Q: How can a binder fit a surface that mixes arginines and aspartates with a tyrosine ring and an exposed strand edge? That is the problem posed by this site on a DUF2635 domain-containing protein from Desulfovibrio.

The target sequence, possibly one domain of the protein: MYITPKAGLVVRNPATGEILPDAGAEIPPGPHKAYWLRRQLDGDVTITMTVPTQPAQAQPAKSKTSSTTEEGN

The starting nanobody (VHH): QLQLVESGGGLVQPGGSLRLSCEASGFIFSITDMGWYRQAPGKQRELVAFIFSDGETDYADSVKGRFTISRDNAKNTVYLQMNSLRPEDTAIYYCAAELRSTRILDFYWGKGTPVTVSS

A: It has to match shape and charge, and give buried polar groups partners in place of water. The nanobody starts with CDR3 along the target's strand and CDR2 against its helix. Every structure here, and every gain or loss in binding, is computed rather than measured. Numbering is sequential along each chain, following no antibody scheme.

Q: Each mutant is compared with the working design, the best nanobody so far. What about F50S, where Phe50 in CDR2 rests against the target's Tyr35?

A: The predicted effect is negative. No reliable pose emerges, but serine is probably too small to replace the contact between the rings.

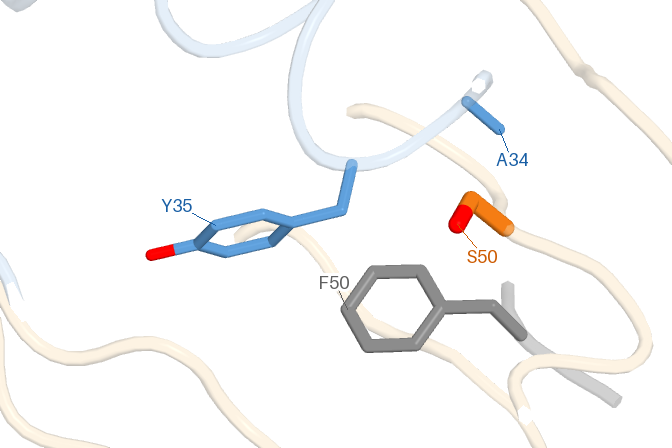
F50S, with the old side chain in gray, the new one in orange, and target residues Ala34 and Tyr35 in blue. These views use one predicted model apiece and draw its polar contacts as dashes; the text goes by what most predictions agree on, which may be fewer bonds.

Q: In CDR3, Leu105 touches the target's Leu9, Val11 and Asp44, and forms backbone hydrogen bonds with its Val10 and Arg12. What does L105V do?

A: It is predicted to weaken binding. The new contacts are uncertain; the shorter, beta-branched valine may not reach as far into the site.

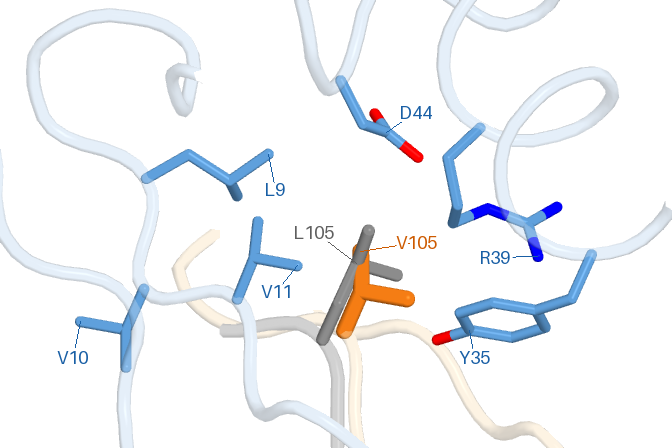
L105V among target residues Leu9, Val10, Val11 and Asp44.

Q: And R100Q? Arg100 in CDR3 forms a salt bridge with the target's Asp44.

A: The modelled interaction gets weaker, with no dependable pose. Neutral glutamine cannot keep the charge pairing, which is the likely cost.

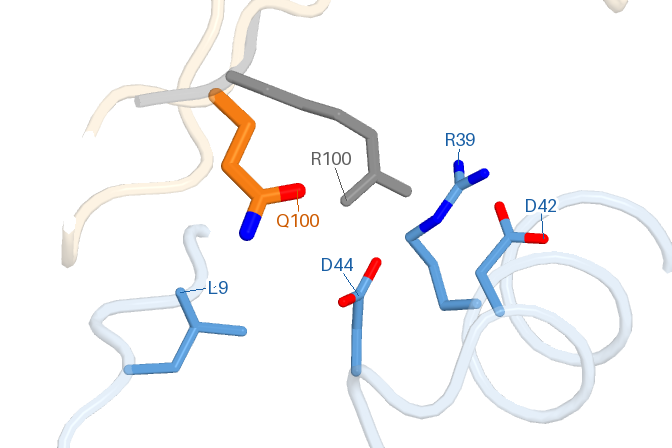
R100Q with target residues Arg39, Asp42 and Asp44.

Q: Asp54 in CDR2 makes a salt bridge with the target's Arg38. How does D54S fare?

A: This change is predicted to weaken binding. The mutant's placement is unclear, but Arg38 presumably loses a negative partner.

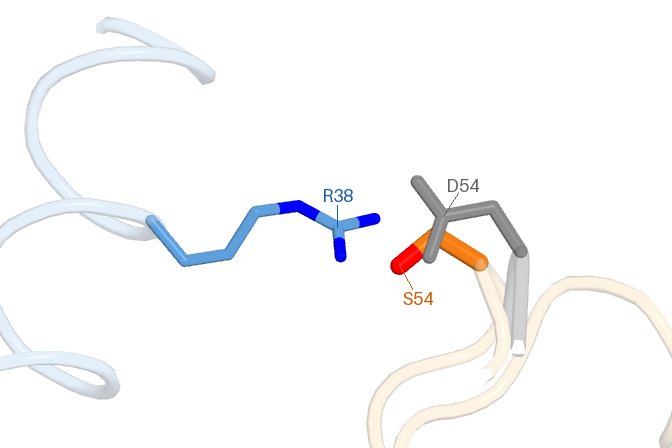
D54S beside target residue Arg38.

Q: What if L105F puts a ring where the binder's leucine meets the target's Leu9, Val11 and Asp44?

A: The predicted effect is negative. With the geometry unsettled, one possibility is that phenylalanine is too bulky for the space.

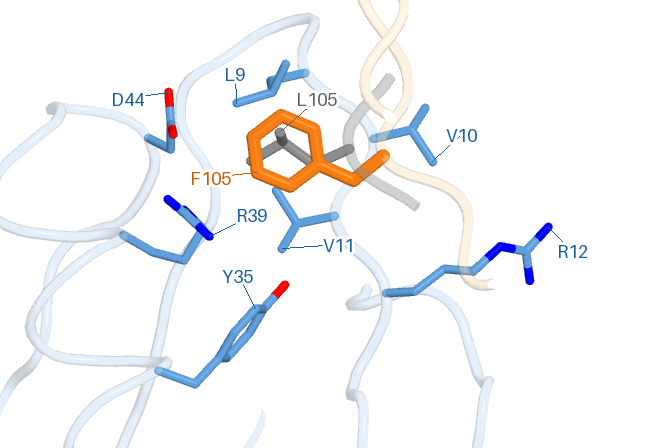
L105F with target residues Leu9, Val11, Tyr35 and Asp44.

Q: And L105P, at that same leucine, whose backbone pairs with the target strand?

A: The modelled interaction gets much weaker, and no pose is trustworthy. Proline lacks a backbone NH and restricts the chain, so it probably disrupts the pairing.

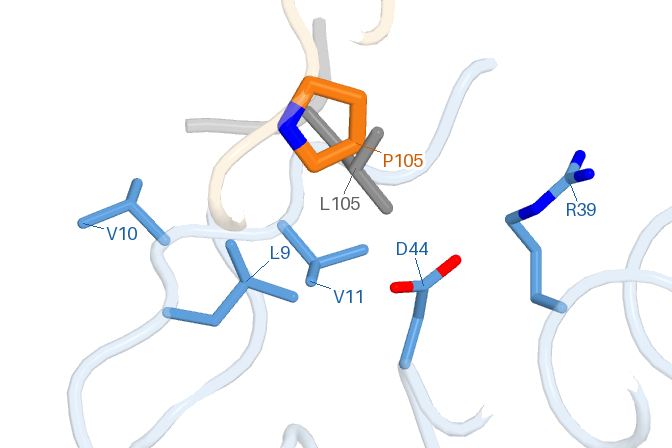
L105P laid onto the earlier design's pose, with target residues Leu9, Val10, Val11 and Asp44.

Q: L105Y swaps that leucine, next to the target's Asp44, for a ring with a hydroxyl. What follows?

A: Binding is predicted to weaken. The contacts cannot be assigned, though bulk may outweigh any hydrogen bond the hydroxyl offers.

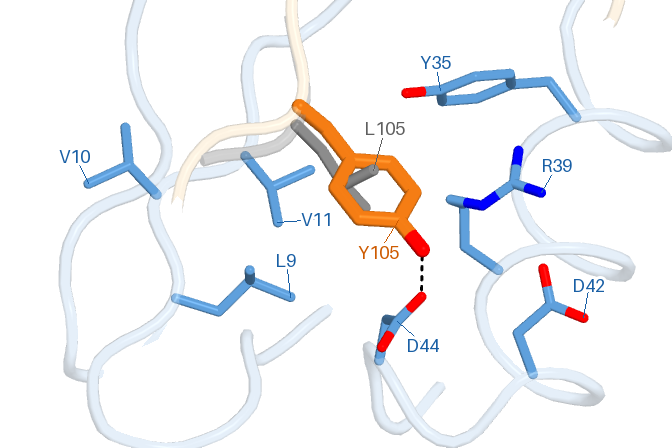
L105Y with target residues Val11, Tyr35, Asp42 and Asp44.

Q: What about L105N, which puts an amide where leucine touches the target's Leu9, Val11 and Asp44?

A: The predicted effect is strongly positive, and this mutant becomes the working design. Asn105 keeps the backbone pairing, touches the target's Leu9 and hydrogen-bonds to its Asp44. Nearby, the binder's Arg100 gains contact with the target's Arg39 and Asp42, while the binder's Glu98 stops packing against Arg39. Asparagine is close to leucine in shape, and its amide probably suits the neighboring carboxylate better.

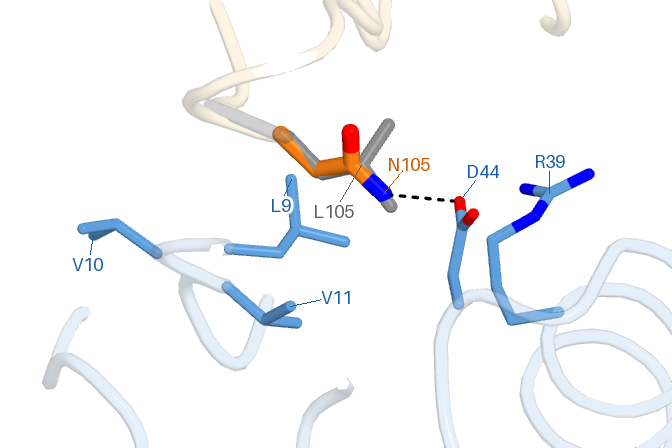
L105N with target residues Leu9, Val11, Arg39 and Asp44.

Q: Asp106 in CDR3 lies against the target's Arg12 and forms a salt bridge with it. What does D106T do?

A: It is predicted to weaken binding greatly. No clear arrangement emerges, but losing the charge opposite Arg12 is a plausible cause.

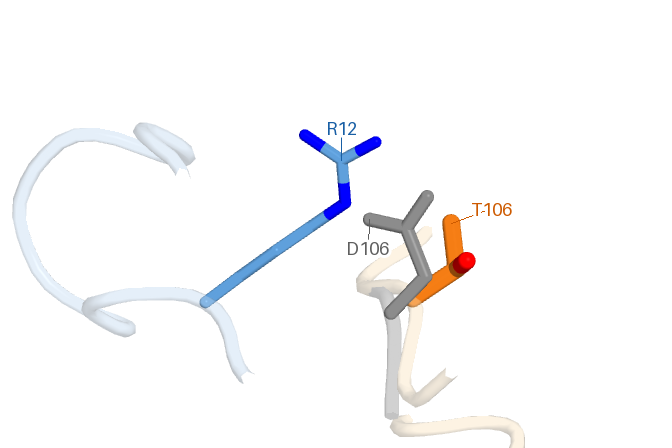
D106T beside target residue Arg12.

Q: And D54G, at the binder aspartate that pairs with the target's Arg38?

A: The modelled interaction gets far weaker, leaving the pose in doubt. Glycine removes the charge and may also loosen the CDR2 loop.

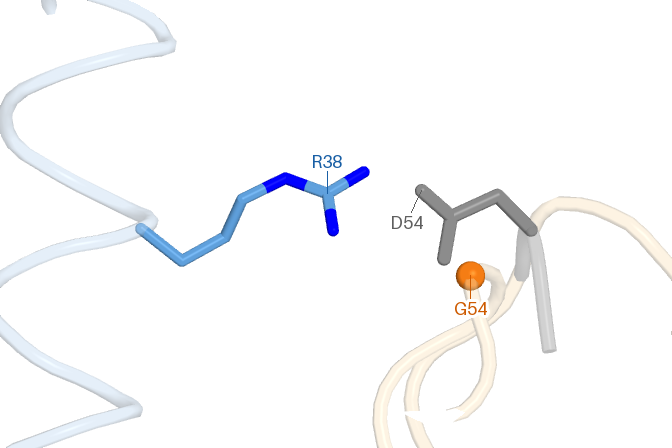
D54G beside target residue Arg38.

Q: Phe107 in CDR3 sits against the target's Pro14 and Tyr35. How does F107D turn out?

A: The predicted effect is strongly negative. The contacts are unresolved, but a small, charged group is probably a poor match for those rings.

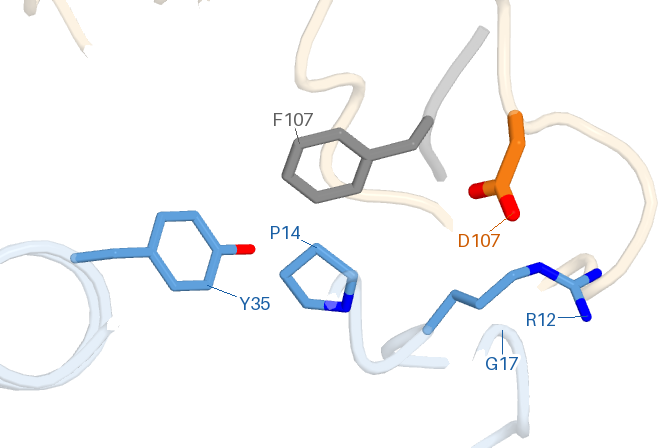
F107D laid onto the earlier design's pose, with target residues Arg12, Pro14 and Tyr35.

Q: Thr102 in CDR3 only grazes the target's Gly8 and Leu9. What happens with T102V?

A: Binding is predicted to weaken sharply. Valine brushes the same residues just as lightly, so the contacts do not explain the result.

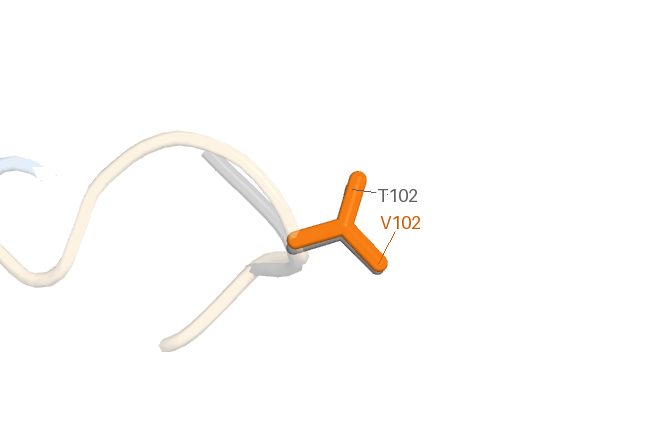
T102V, with no target residue near enough to be drawn.

Q: What about D54R, which reverses the binder's charge in the salt bridge with the target's Arg38?

A: The modelled interaction gets much weaker. There is no reliable structure, but repulsion between the arginines likely replaces the attraction.

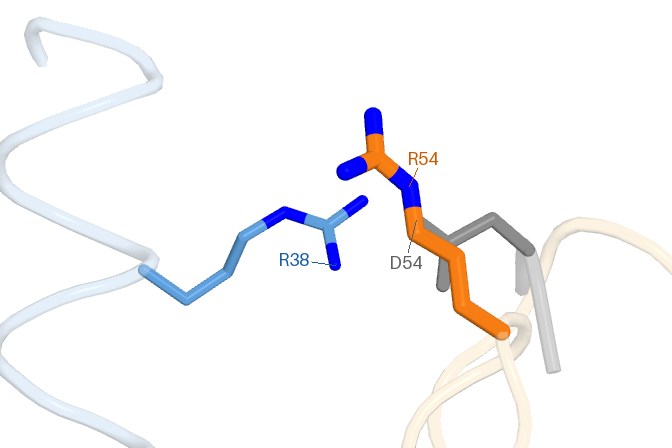
D54R beside target residue Arg38.

Q: Glu98 in CDR3 touches and hydrogen-bonds to the target's Tyr35, and forms a salt bridge with its Arg39. What does E98N do?

A: It is predicted to strengthen binding, and joins L105N in the working design. Asn98 keeps those interactions with Tyr35 and hydrogen-bonds to Arg39. The binder's Asn105 also trades contact with the target's Leu9 for Val11 and gains a hydrogen bond to Tyr35. The shorter amide may let this polar network fit well enough to offset the lost salt bridge.

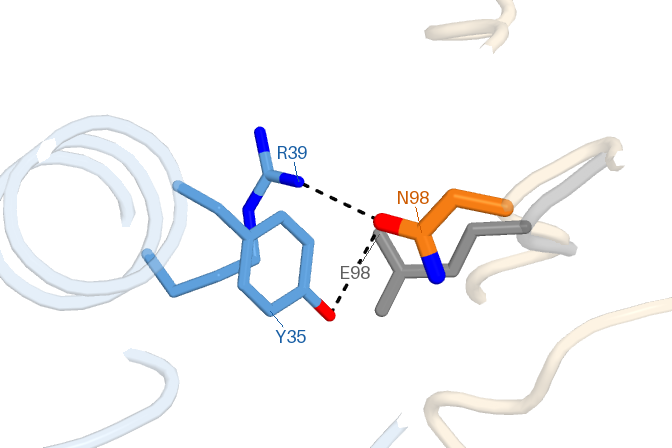
E98N with target residues Tyr35 and Arg39.

Q: F107W enlarges the binder's ring that meets the target's Pro14 and Tyr35. With what result?

A: The modelled interaction gets stronger, so the working design takes this change too. Trp107 touches the same residues, which leaves the gain unexplained, though its broader ring may cover them more fully.

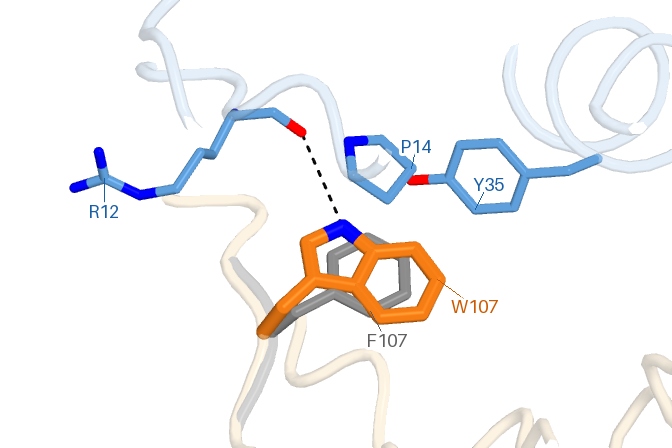
F107W with target residues Arg12, Pro14 and Tyr35.

Q: And if W107D replaces that tryptophan against the target's Pro14 and Tyr35?

A: The predicted effect is strongly negative, with no settled pose. Aspartate presumably gives up the packing and is costly to pull out of water.

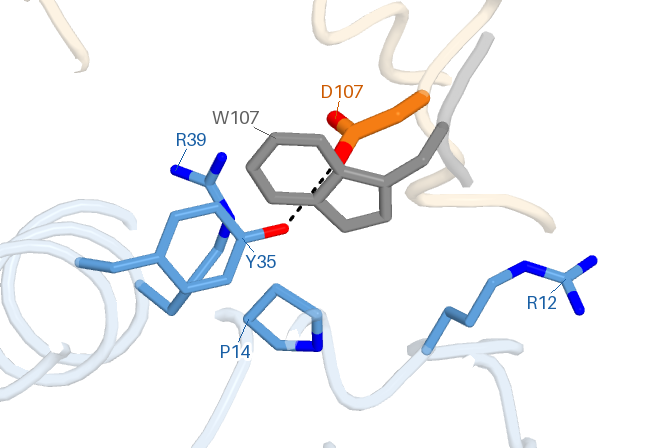
W107D with target residues Arg12, Pro14, Tyr35 and Arg39.

Q: How about W107L, offering the same target residues an aliphatic side chain?

A: That is predicted to weaken binding greatly. Leucine's placement is uncertain, but the result suggests that the patch needs a broad, flat ring as well as hydrophobicity.

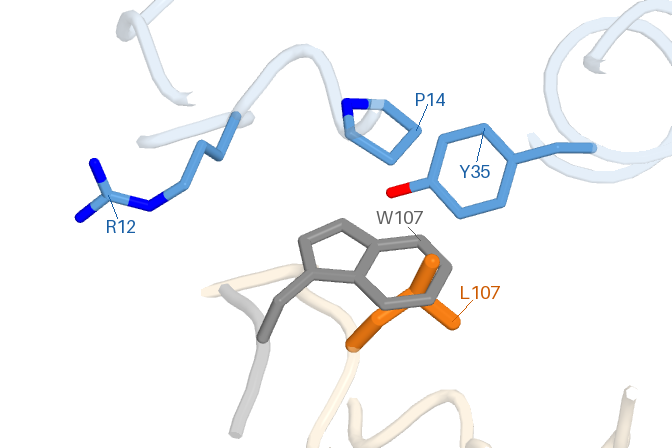
W107L with target residues Arg12, Pro14 and Tyr35.

Q: Besides its backbone pairing, the binder's Asn105 now touches the target's Val11 and hydrogen-bonds to its Tyr35 and Asp44. What does N105D do?

A: The modelled interaction gets far weaker, and the new contacts cannot be trusted. Aspartate has a similar shape but lacks the amide's hydrogen-bond donor, and it probably repels Asp44.

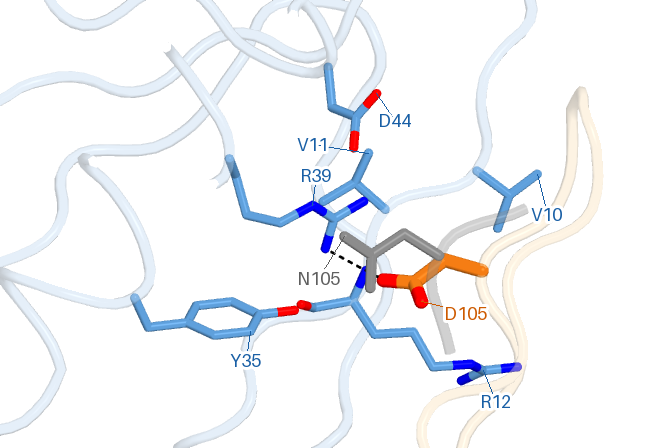
N105D with target residues Val11, Tyr35, Arg39 and Asp44.

Q: Phe52 in CDR2 leans on the target's Tyr35 and Arg38. What comes of F52Y?

A: The predicted effect is negative. Tyr52 stays against Arg38 and hydrogen-bonds to the backbone of Tyr35, but no longer packs against that residue. The binder's Trp107 gains contact with the target's Arg12. The lost packing may be worth more than these additions.

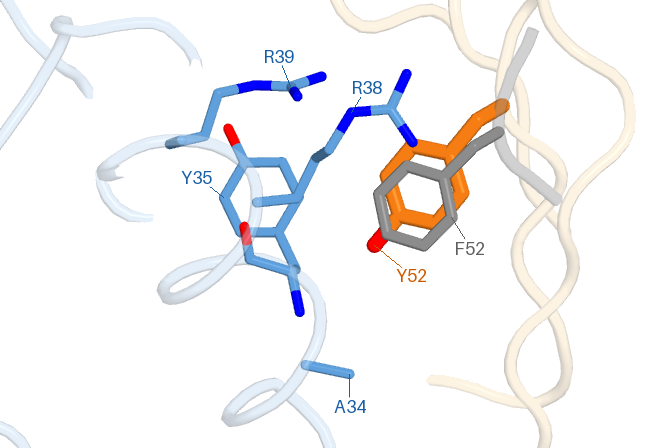
F52Y with target residues Ala34, Tyr35, Arg38 and Arg39.

Q: Which design is best overall?

A: The one carrying E98N, L105N and F107W. It is predicted to bind much more strongly than the starting nanobody, and its interface is modelled with confidence.

Its sequence is: QLQLVESGGGLVQPGGSLRLSCEASGFIFSITDMGWYRQAPGKQRELVAFIFSDGETDYADSVKGRFTISRDNAKNTVYLQMNSLRPEDTAIYYCAANLRSTRINDWYWGKGTPVTVSS

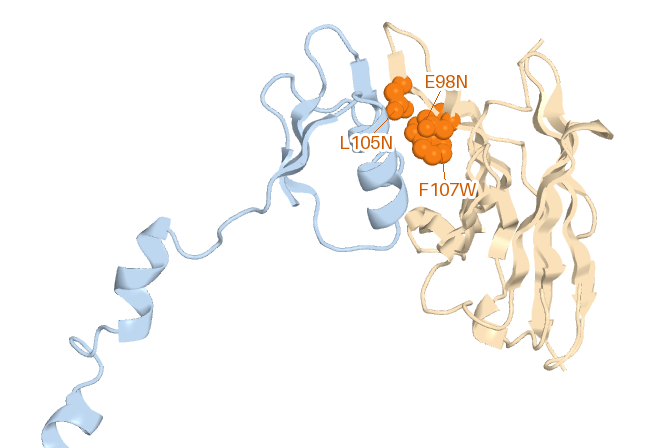
The whole final complex, with the target in pale blue, the binder in pale orange, and the side chains changed by E98N, L105N and F107W as orange spheres.

Q: So what does this target want from a binder?

A: The predictions favor a CDR3 that pairs with the target strand through the backbones of Arg103 and Asn105. They favor compact, neutral amides at binder positions 98 and 105, which together hydrogen-bond to the target's Tyr35, Arg39 and Asp44. Around that polar center they prefer aromatic side chains against Tyr35: the binder's Phe50, Phe52 and Trp107, the last also covering the target's Pro14. They also favor opposite charges, with the binder's Asp54, Asp106 and Arg100 facing the target's Arg38, Arg12 and Asp42/Asp44, respectively.

In the binder, the predictions argue against removing those charges or reversing the one at 54, losing the rings at 50 or 107, adding a hydroxyl at 52, or replacing Thr102 with valine. At position 105, they disfavor valine and bulky rings, and especially proline or a negative charge.